# An antibody Fv against a Cyclobacteriaceae DUF3347 domain-containing protein

The target, a DUF3347 domain-containing protein from Cyclobacteriaceae: MKKLFILAAFVFGAFFFQEVKAQIPSIPKMDLQTQVLGALNTFDGLGLSADHESKLKANNQSFTDDIFKVLNSSATDAVKKNQFLDLKKTRQNFLMGLLGQQLLGNYNKSVTNLIKPFKKQLGLAALAF

The starting Fv, numbered sequentially along its heavy (H:) and light (L:) chains: VH: QITLKESGPTLVKPTQTLTLTCTVSGFSLTSSEVNWIRQPPGKALEWLGVISPFGYTLYNAAFMSRLTITKDNSKNQVVLTMNNMDPVDTATYYCARDVFNGKSYYIAFWGQGTLVTVSS VL: DIQMTQSPSSLSASVGDRVTITCKASQDVNGDVAWYQQKPGKAPKLLIYDASNRHTGVPDRFSGSGYGTDFTFTISSLQPEDIATYFCQQSYSDEDTFGQGTKLEIK

A model of the two together, with the target as the first chain:
Amino acid sequence: MKKLFILAAFVFGAFFFQEVKAQIPSIPKMDLQTQVLGALNTFDGLGLSADHESKLKANNQSFTDDIFKVLNSSATDAVKKNQFLDLKKTRQNFLMGLLGQQLLGNYNKSVTNLIKPFKKQLGLAALAF
Amino acid sequence: QITLKESGPTLVKPTQTLTLTCTVSGFSLTSSEVNWIRQPPGKALEWLGVISPFGYTLYNAAFMSRLTITKDNSKNQVVLTMNNMDPVDTATYYCARDVFNGKSYYIAFWGQGTLVTVSS
Amino acid sequence: DIQMTQSPSSLSASVGDRVTITCKASQDVNGDVAWYQQKPGKAPKLLIYDASNRHTGVPDRFSGSGYGTDFTFTISSLQPEDIATYFCQQSYSDEDTFGQGTKLEIK
């Protein structure tokens, strides 16, 4: 009884681990831009109104599109750096006007944590976050 | 087993361009970042830059005018190119892979390093 | 970028001593600090990640603590094989930065 239960638990654990490993390719199925937008659109526990969420989603879409347009452009690294810093400044000014200091602080803290998995993958674009 | 190995010239003359190749094994360049880091003799480690799985790069601001990192995913190679070498660029050069554990990045895997001497 | 100021730059201690090395970040890096051991002619070896977590296979005598700007690395009972240079590193910002290192010798 106990030996059979332990064997079944190991087989289940091994099967689950092997299935995940075997089915996932080395490259994520969603592109990096979609993953970043998903992180920016995570509002759980922030206390945002439906109107705030709607306006924030629209800004997040434009911001993410602009980030990847700069990242994929032929500009020099020096020019791209300034463009990312300008995008950050423009976004933070908009968010301050929309959310105010307390909600913006909470949102920025959440975004900082959710962006960490992508930080090294974003290259120079990480400066905008 | 994850390994990284640096190869290239060990002696370079001032003003020449350094080219170093990092050959990786045990992981895919399509799923992991690779960093270049150097250490002048008896001095601190200096982070030079990173290339992402997607080919995006970020360079240390002090070096970005002379520094290019490229890769070939199918050959498992990451290439550092550094222009206009000077004797102060004499250092051991490492390629290294970081890991993200859900909280932070840290550099768990280092190449053995290659000493590059810049001298007439 | 974020500066990591490590102290002391060198340290001499006896086997069995408690050794403490500090790093101060020029701005808040949360807990995003790692500690490395480097022996002469060798690549750095990861000891501590996330300020306080030991990497696999690292002996219990090595520990780390801190959050924000002030970080501490401790060897609770120094062993002869611990002769090395020790580095802190922050990974919070876009660019990784390292402390200048602490050379540890046994007297």

All structures and outcomes here were computed predictions, and none was measured at the bench.

## The heavy chain around target Lys120 and Pro117

The first variant, heavy-chain glutamate 33 to tyrosine, looked like a worse binder than the starting design in the prediction. H:Glu33, in CDR-H1, had rested against target Lys120, whereas the tyrosine variant could not be placed reliably. A bulky, neutral ring probably suited that lysine less well than an acid did.

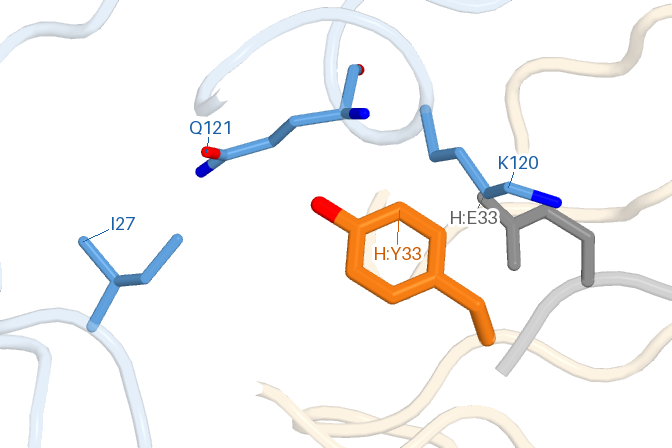
H:Glu33 to tyrosine near target Ile27, Lys120 and Gln121, with the old side chain in gray, the new one in orange and the target in blue. In every panel, a dashed line is a polar contact in that particular model; the discussion ignores those that don't recur across predictions.

Heavy-chain phenylalanine 54 to asparagine, together with tyrosine 105 to aspartate, sharply decreased binding according to the model. H:Phe54 in CDR-H2 had touched target Leu32 and Gln121. H:Tyr105 in CDR-H3 had lain against target Lys119 and Lys120 while hydrogen bonding to the backbone of Lys116 and Pro117. With both rings gone there was no convincing complex, and the blame could not be divided.

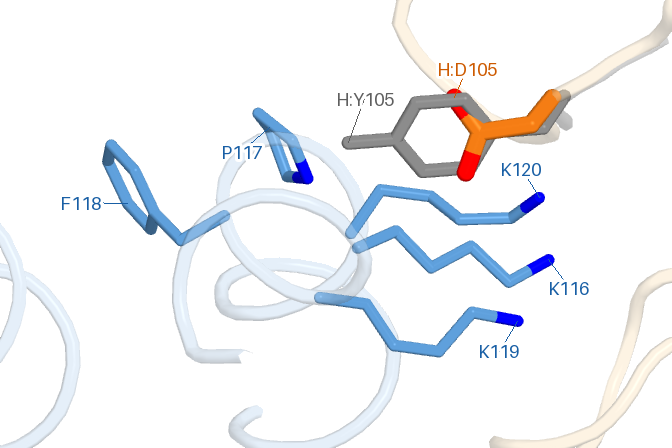
H:Tyr105 to aspartate, laid onto the earlier pose beside target Lys116 through Lys120.

Heavy-chain tyrosine 105 to leucine showed reduced predicted binding, and the docking became uncertain. Leucine is hydrophobic but has neither the flat ring nor the hydroxyl, so a greasy side chain alone seemed insufficient for this stretch of the target.

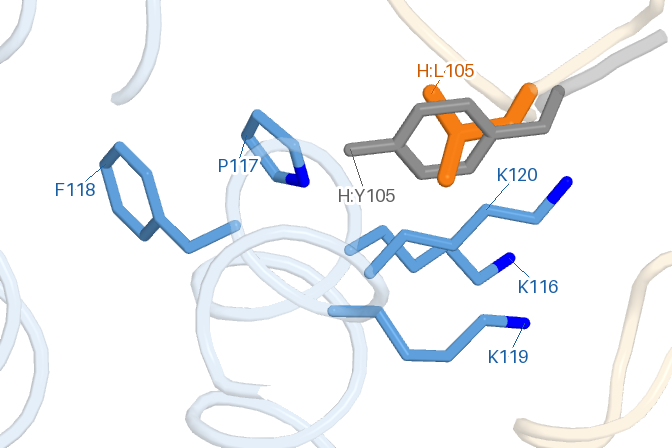
H:Tyr105 to leucine beside target Lys116 through Lys120.

For heavy-chain phenylalanine 100 to glutamine, the computed effect on binding was strongly unfavorable. H:Phe100, also in CDR-H3, had covered target Lys116 and Pro117, and no dependable arrangement emerged without it. Aromatic faces sit well on proline rings and lysine methylenes, which a flexible amide presumably could not imitate.

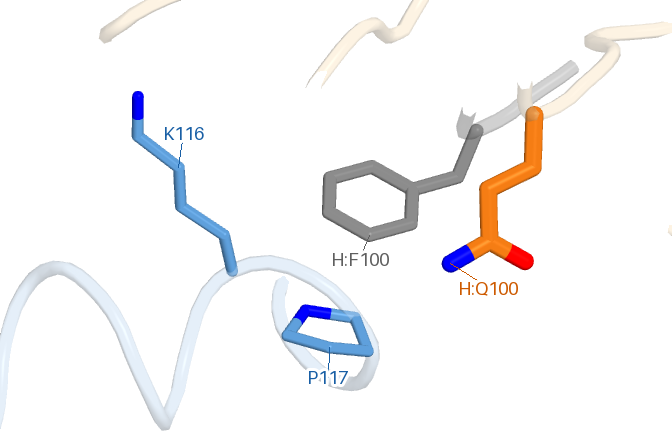
H:Phe100 to glutamine, laid onto the earlier pose beside target Lys116 and Pro117.

## Backbone contacts at target Leu124 and Lys119

Heavy-chain threonine 57 to valine gave better predicted binding, and this variant replaced the start as the incumbent, the design on which further mutations were made. Either residue at this CDR-H2 position made the same main-chain hydrogen bond with target Leu124. Nearby, framework H:Met64 gained contact with target Leu124 and lost it with Ala78. Valine keeps threonine's branched shape without the hydroxyl, which may have suited the surroundings, although its own contacts did not explain the gain.

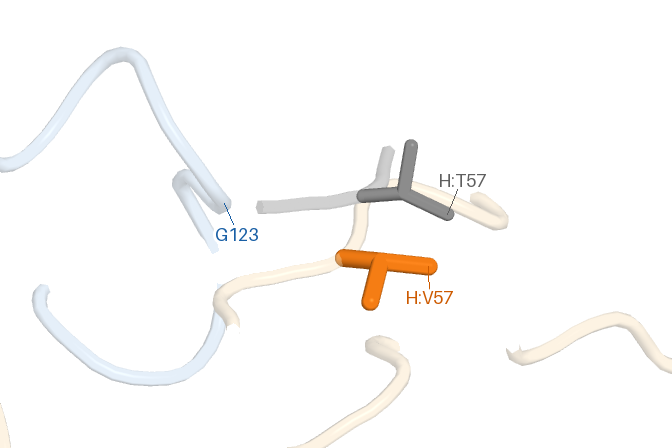
H:Thr57 to valine near target Gly123.

The variant combining heavy-chain lysine 103 to glutamine with light-chain serine 93 to glycine looked like a better binder in the model, and both mutations were carried forward. H:Gln103 only grazed target Lys116, as the lysine had, and L:Gly93 in CDR-L3 kept the backbone hydrogen bond to target Lys119. Removing a positive charge near a lysine-rich surface could have helped, as could a more pliable loop, but neither mutation was tested alone.

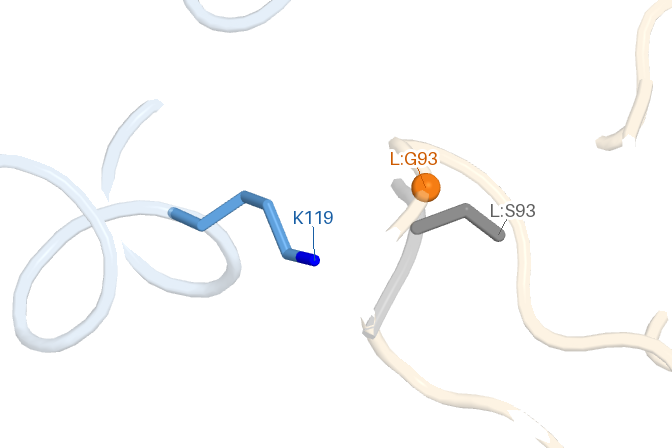
L:Ser93 to glycine beside target Lys119.

## The side chains flanking target Lys120

According to the model, heavy-chain tyrosine 105 to serine greatly decreased binding. In the incumbent, the tyrosine lay across target Pro117, Lys119 and Lys120 and hydrogen bonded to the proline's backbone. Serine scarcely reached Lys120. A hydroxyl was apparently of little use without the ring to position it and supply the packing.

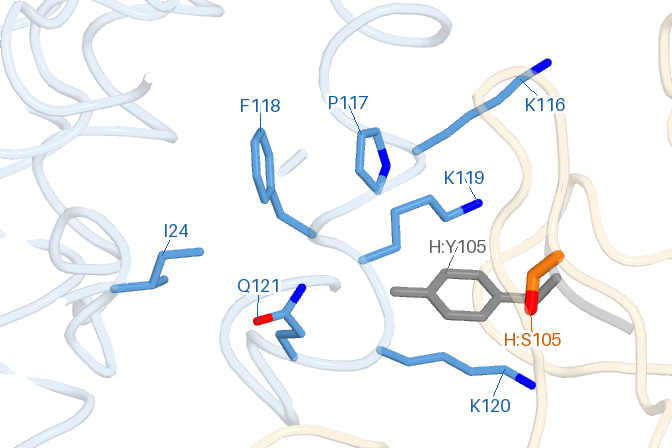
H:Tyr105 to serine near target Ile24 and Lys116 through Gln121.

Heavy-chain glutamate 33 to valine showed severely reduced predicted binding. Where glutamate had met target Lys120, the valine variant had no trustworthy placement. Since a small hydrophobe and a large aromatic had both fared poorly, excess bulk was unlikely to be the whole explanation.

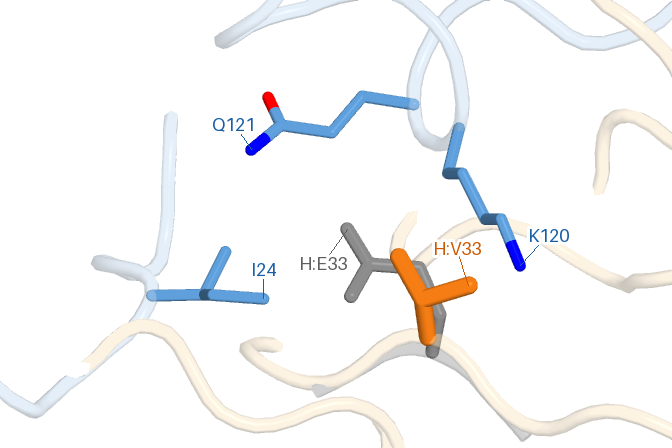
H:Glu33 to valine, laid onto the earlier pose near target Ile24, Lys120 and Gln121.

The modelled effect of heavy-chain glutamate 33 to glutamine was also strongly unfavorable, again leaving the complex poorly defined. This was the more telling comparison, because glutamine keeps nearly the same shape and drops the charge. Although the contact with target Lys120 appeared only as packing, all three replacements pointed to a need for the carboxylate.

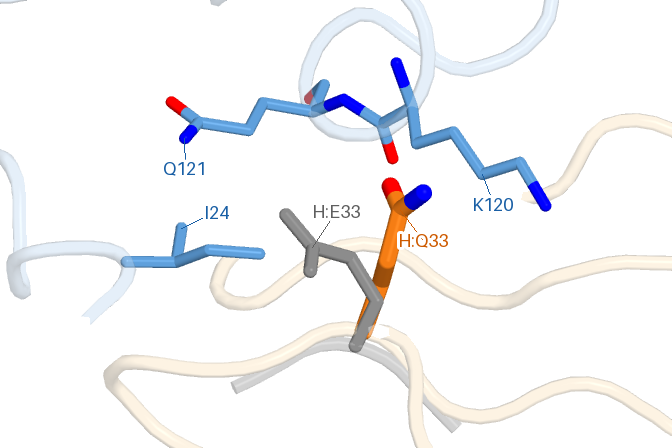
H:Glu33 to glutamine, laid onto the earlier pose near target Ile24, Lys120 and Gln121.

Heavy-chain tyrosine 105 to aspartate, this time alone, gave much poorer predicted binding. No credible contacts replaced those of the ring with target Pro117, Lys119 and Lys120. Nearby lysines were evidently not enough to make an acid useful here. This mutation could have accounted for the earlier double variant's decline, though that did not clear H:Asn54.

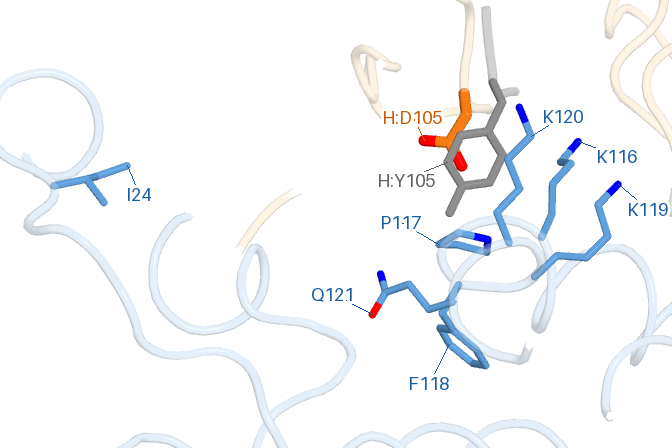
H:Tyr105 to aspartate near target Ile24 and Lys116 through Gln121.

## The light-chain side, from target Asn113 to Phe129

Heavy-chain leucine 58 to isoleucine, paired with light-chain aspartate 94 to asparagine, looked far worse than the incumbent in the prediction. H:Leu58 in CDR-H2 had touched target Gly123 and Leu124, but isoleucine reached only Gly123. L:Asp94 in CDR-L3 had merely brushed target Lys119, Ala126 and Leu127, while asparagine settled against Ala126 and hydrogen bonded to its backbone.

Elsewhere, H:Tyr59 gained a hydrogen bond to target Asp77, H:Asn35 lost its bond to Lys120, and H:Tyr105 lost its packing against Pro117. Isoleucine's branch near the backbone may have fitted badly, but the two mutations were not separated.

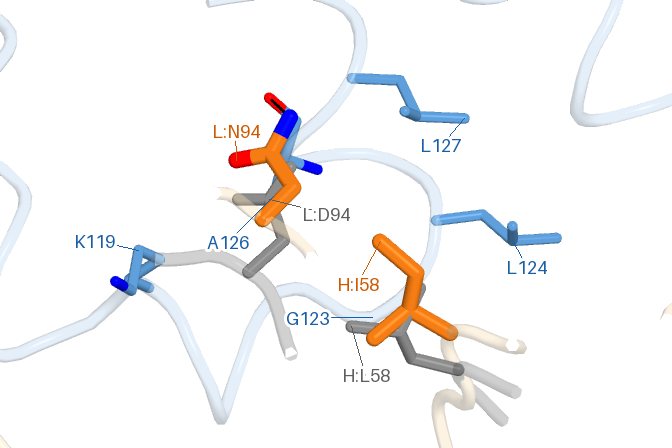
H:Leu58 to isoleucine and L:Asp94 to asparagine near target Lys119, Gly123, Leu124, Ala126 and Leu127.

In the model, light-chain asparagine 30 to serine left binding essentially unaffected, and the incumbent stayed. L:Asn30 in CDR-L1 had hydrogen bonded to target Asn113; serine only skimmed Lys116, and the pose shifted. That bond therefore seemed dispensable.

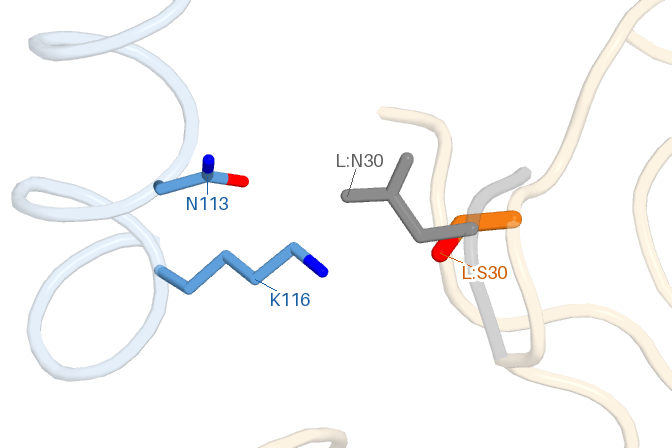
L:Asn30 to serine near target Asn113 and Lys116.

Light-chain aspartate 94 to glutamine showed roughly unchanged predicted binding and was not kept. Like asparagine, glutamine leaned on target Ala126 and bonded to its backbone, while H:Tyr105 gained a bond to the backbone of target Lys116. Such polar contacts may barely have repaid the cost of displacing water. Tolerance of an amide here also cast some suspicion on H:Ile58 in the earlier pair.

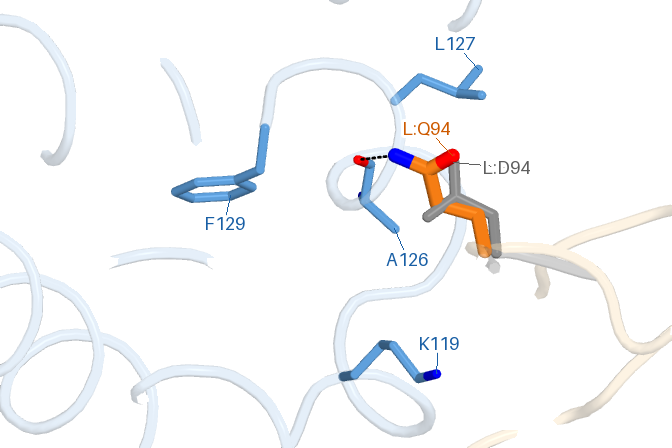
L:Asp94 to glutamine near target Lys119, Ala126, Leu127 and Phe129.

For light-chain aspartate 94 to phenylalanine, the computed effect on binding was favorable, and the variant became the incumbent. Where aspartate had made only glancing contact, the ring nestled among target Ile115, Lys119, Leu122, Ala126 and Phe129. Covering this largely hydrophobic patch probably supplied what the acid and the amides could not.

The pose shifted as well. H:Leu58 reached target Ala126, and H:Tyr105 traded packing against Pro117 for packing and a backbone hydrogen bond at Lys116. H:Asn35 and H:Val50 lost their contacts with target Lys120, so the gain came with some rearrangement beyond the ring itself.

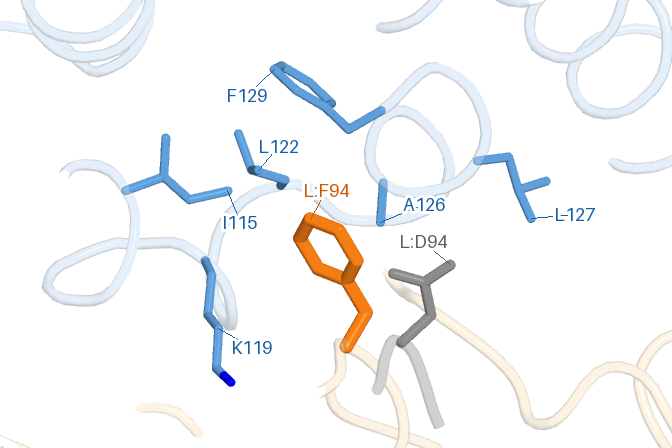
L:Asp94 to phenylalanine near target Ile115, Lys119, Leu122, Ala126, Leu127 and Phe129.

## The heavy chain over target Pro117 and Gln121

Heavy-chain phenylalanine 100 to tyrosine looked like neither a better nor a worse binder in the prediction, so phenylalanine remained. Both rings covered target Lys116 and Pro117. Set beside the glutamine result, this suggested that the aromatic face mattered and an added hydroxyl was simply tolerated.

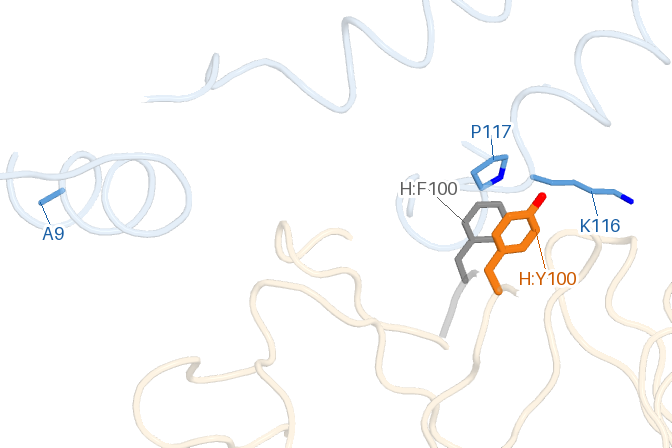
H:Phe100 to tyrosine near target Ala9, Lys116 and Pro117.

According to the model, heavy-chain serine 52 to isoleucine with leucine 58 to alanine greatly decreased binding. H:Ser52 had sat against target Gln121, and H:Leu58 had spanned Gly123, Leu124 and Ala126; the variant could not be docked with any assurance. Crowding at the first position, lost packing at the second, or both could have been responsible.

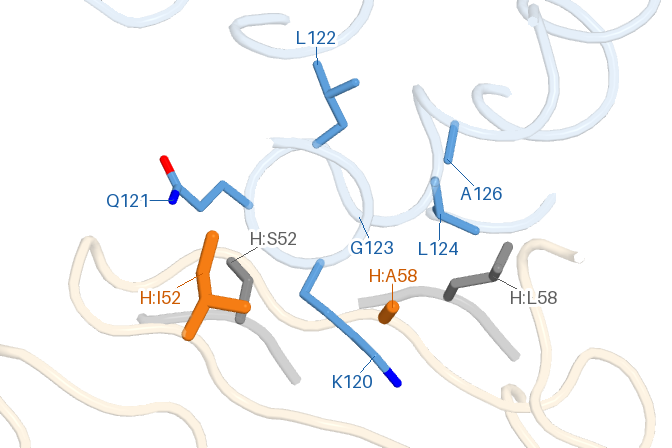
H:Ser52 to isoleucine and H:Leu58 to alanine near target Lys120 through Leu124 and Ala126.

Heavy-chain phenylalanine 54 to threonine gave about the same predicted binding and was not adopted. The ring had touched target Leu32 and Gln121, whereas threonine made no persistent contact. Unlike the rings of H:Phe100 and H:Tyr105, this one apparently contributed little despite lying at the interface.

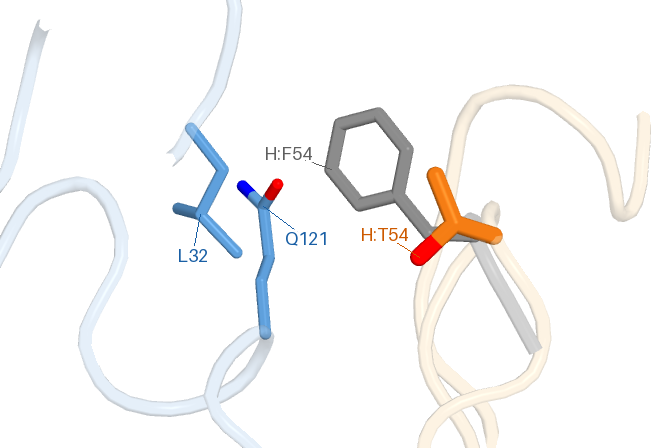
H:Phe54 to threonine near target Leu32 and Gln121.

## The interface as a whole

The best design carried H:Val57, H:Gln103, L:Gly93 and L:Phe94. It was predicted to bind far better than the start, with a confidently modelled interface.

Its sequence: VH: QITLKESGPTLVKPTQTLTLTCTVSGFSLTSSEVNWIRQPPGKALEWLGVISPFGYVLYNAAFMSRLTITKDNSKNQVVLTMNNMDPVDTATYYCARDVFNGQSYYIAFWGQGTLVTVSS VL: DIQMTQSPSSLSASVGDRVTITCKASQDVNGDVAWYQQKPGKAPKLLIYDASNRHTGVPDRFSGSGYGTDFTFTISSLQPEDIATYFCQQSYGFEDTFGQGTKLEIK

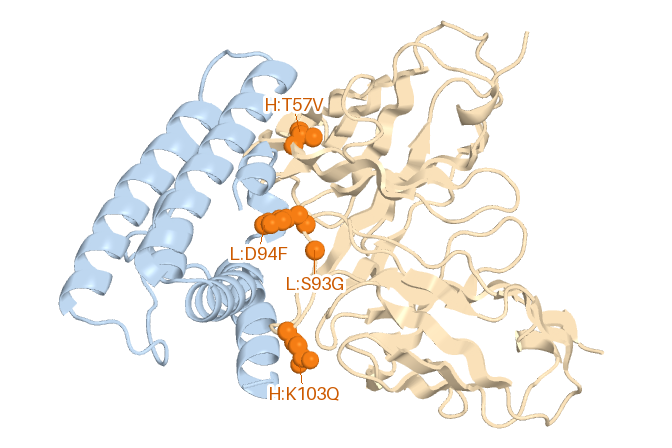
The whole final complex, with the target in pale blue, the binder in pale orange and the side chains that differ from the start as orange spheres.

The predictions favored a binder that met the target's lysines with well-placed acids. In the final model, H:Asp98 and L:Asp96 formed salt bridges with target Lys120, and L:Asp32 with Lys116, although none of these was varied. H:Glu33 lay against target Lys120 and hydrogen bonded to Gln121, and even glutamine could not replace it. Target Lys119 was held by the backbone of L:Ser91 through L:Gly93.

They also favored aromatic rings at particular places: H:Tyr105 for both packing and hydrogen bonding, phenylalanine or tyrosine at H:100 over target Pro117, and L:Phe94 against the hydrophobic patch around target Ile115 and Phe129. In CDR-H2 they preferred H:Val57 to threonine. The support for a small H:Ser52, for H:Leu58, and for H:Gln103 with L:Gly93 came only from paired mutations, while H:54 and L:30 each tolerated a smaller polar residue.

The changes to avoid, on these predictions, were neutralizing H:Glu33, removing the ring at H:100 or H:105, and giving up close aromatic packing for an acid merely because lysines lay nearby.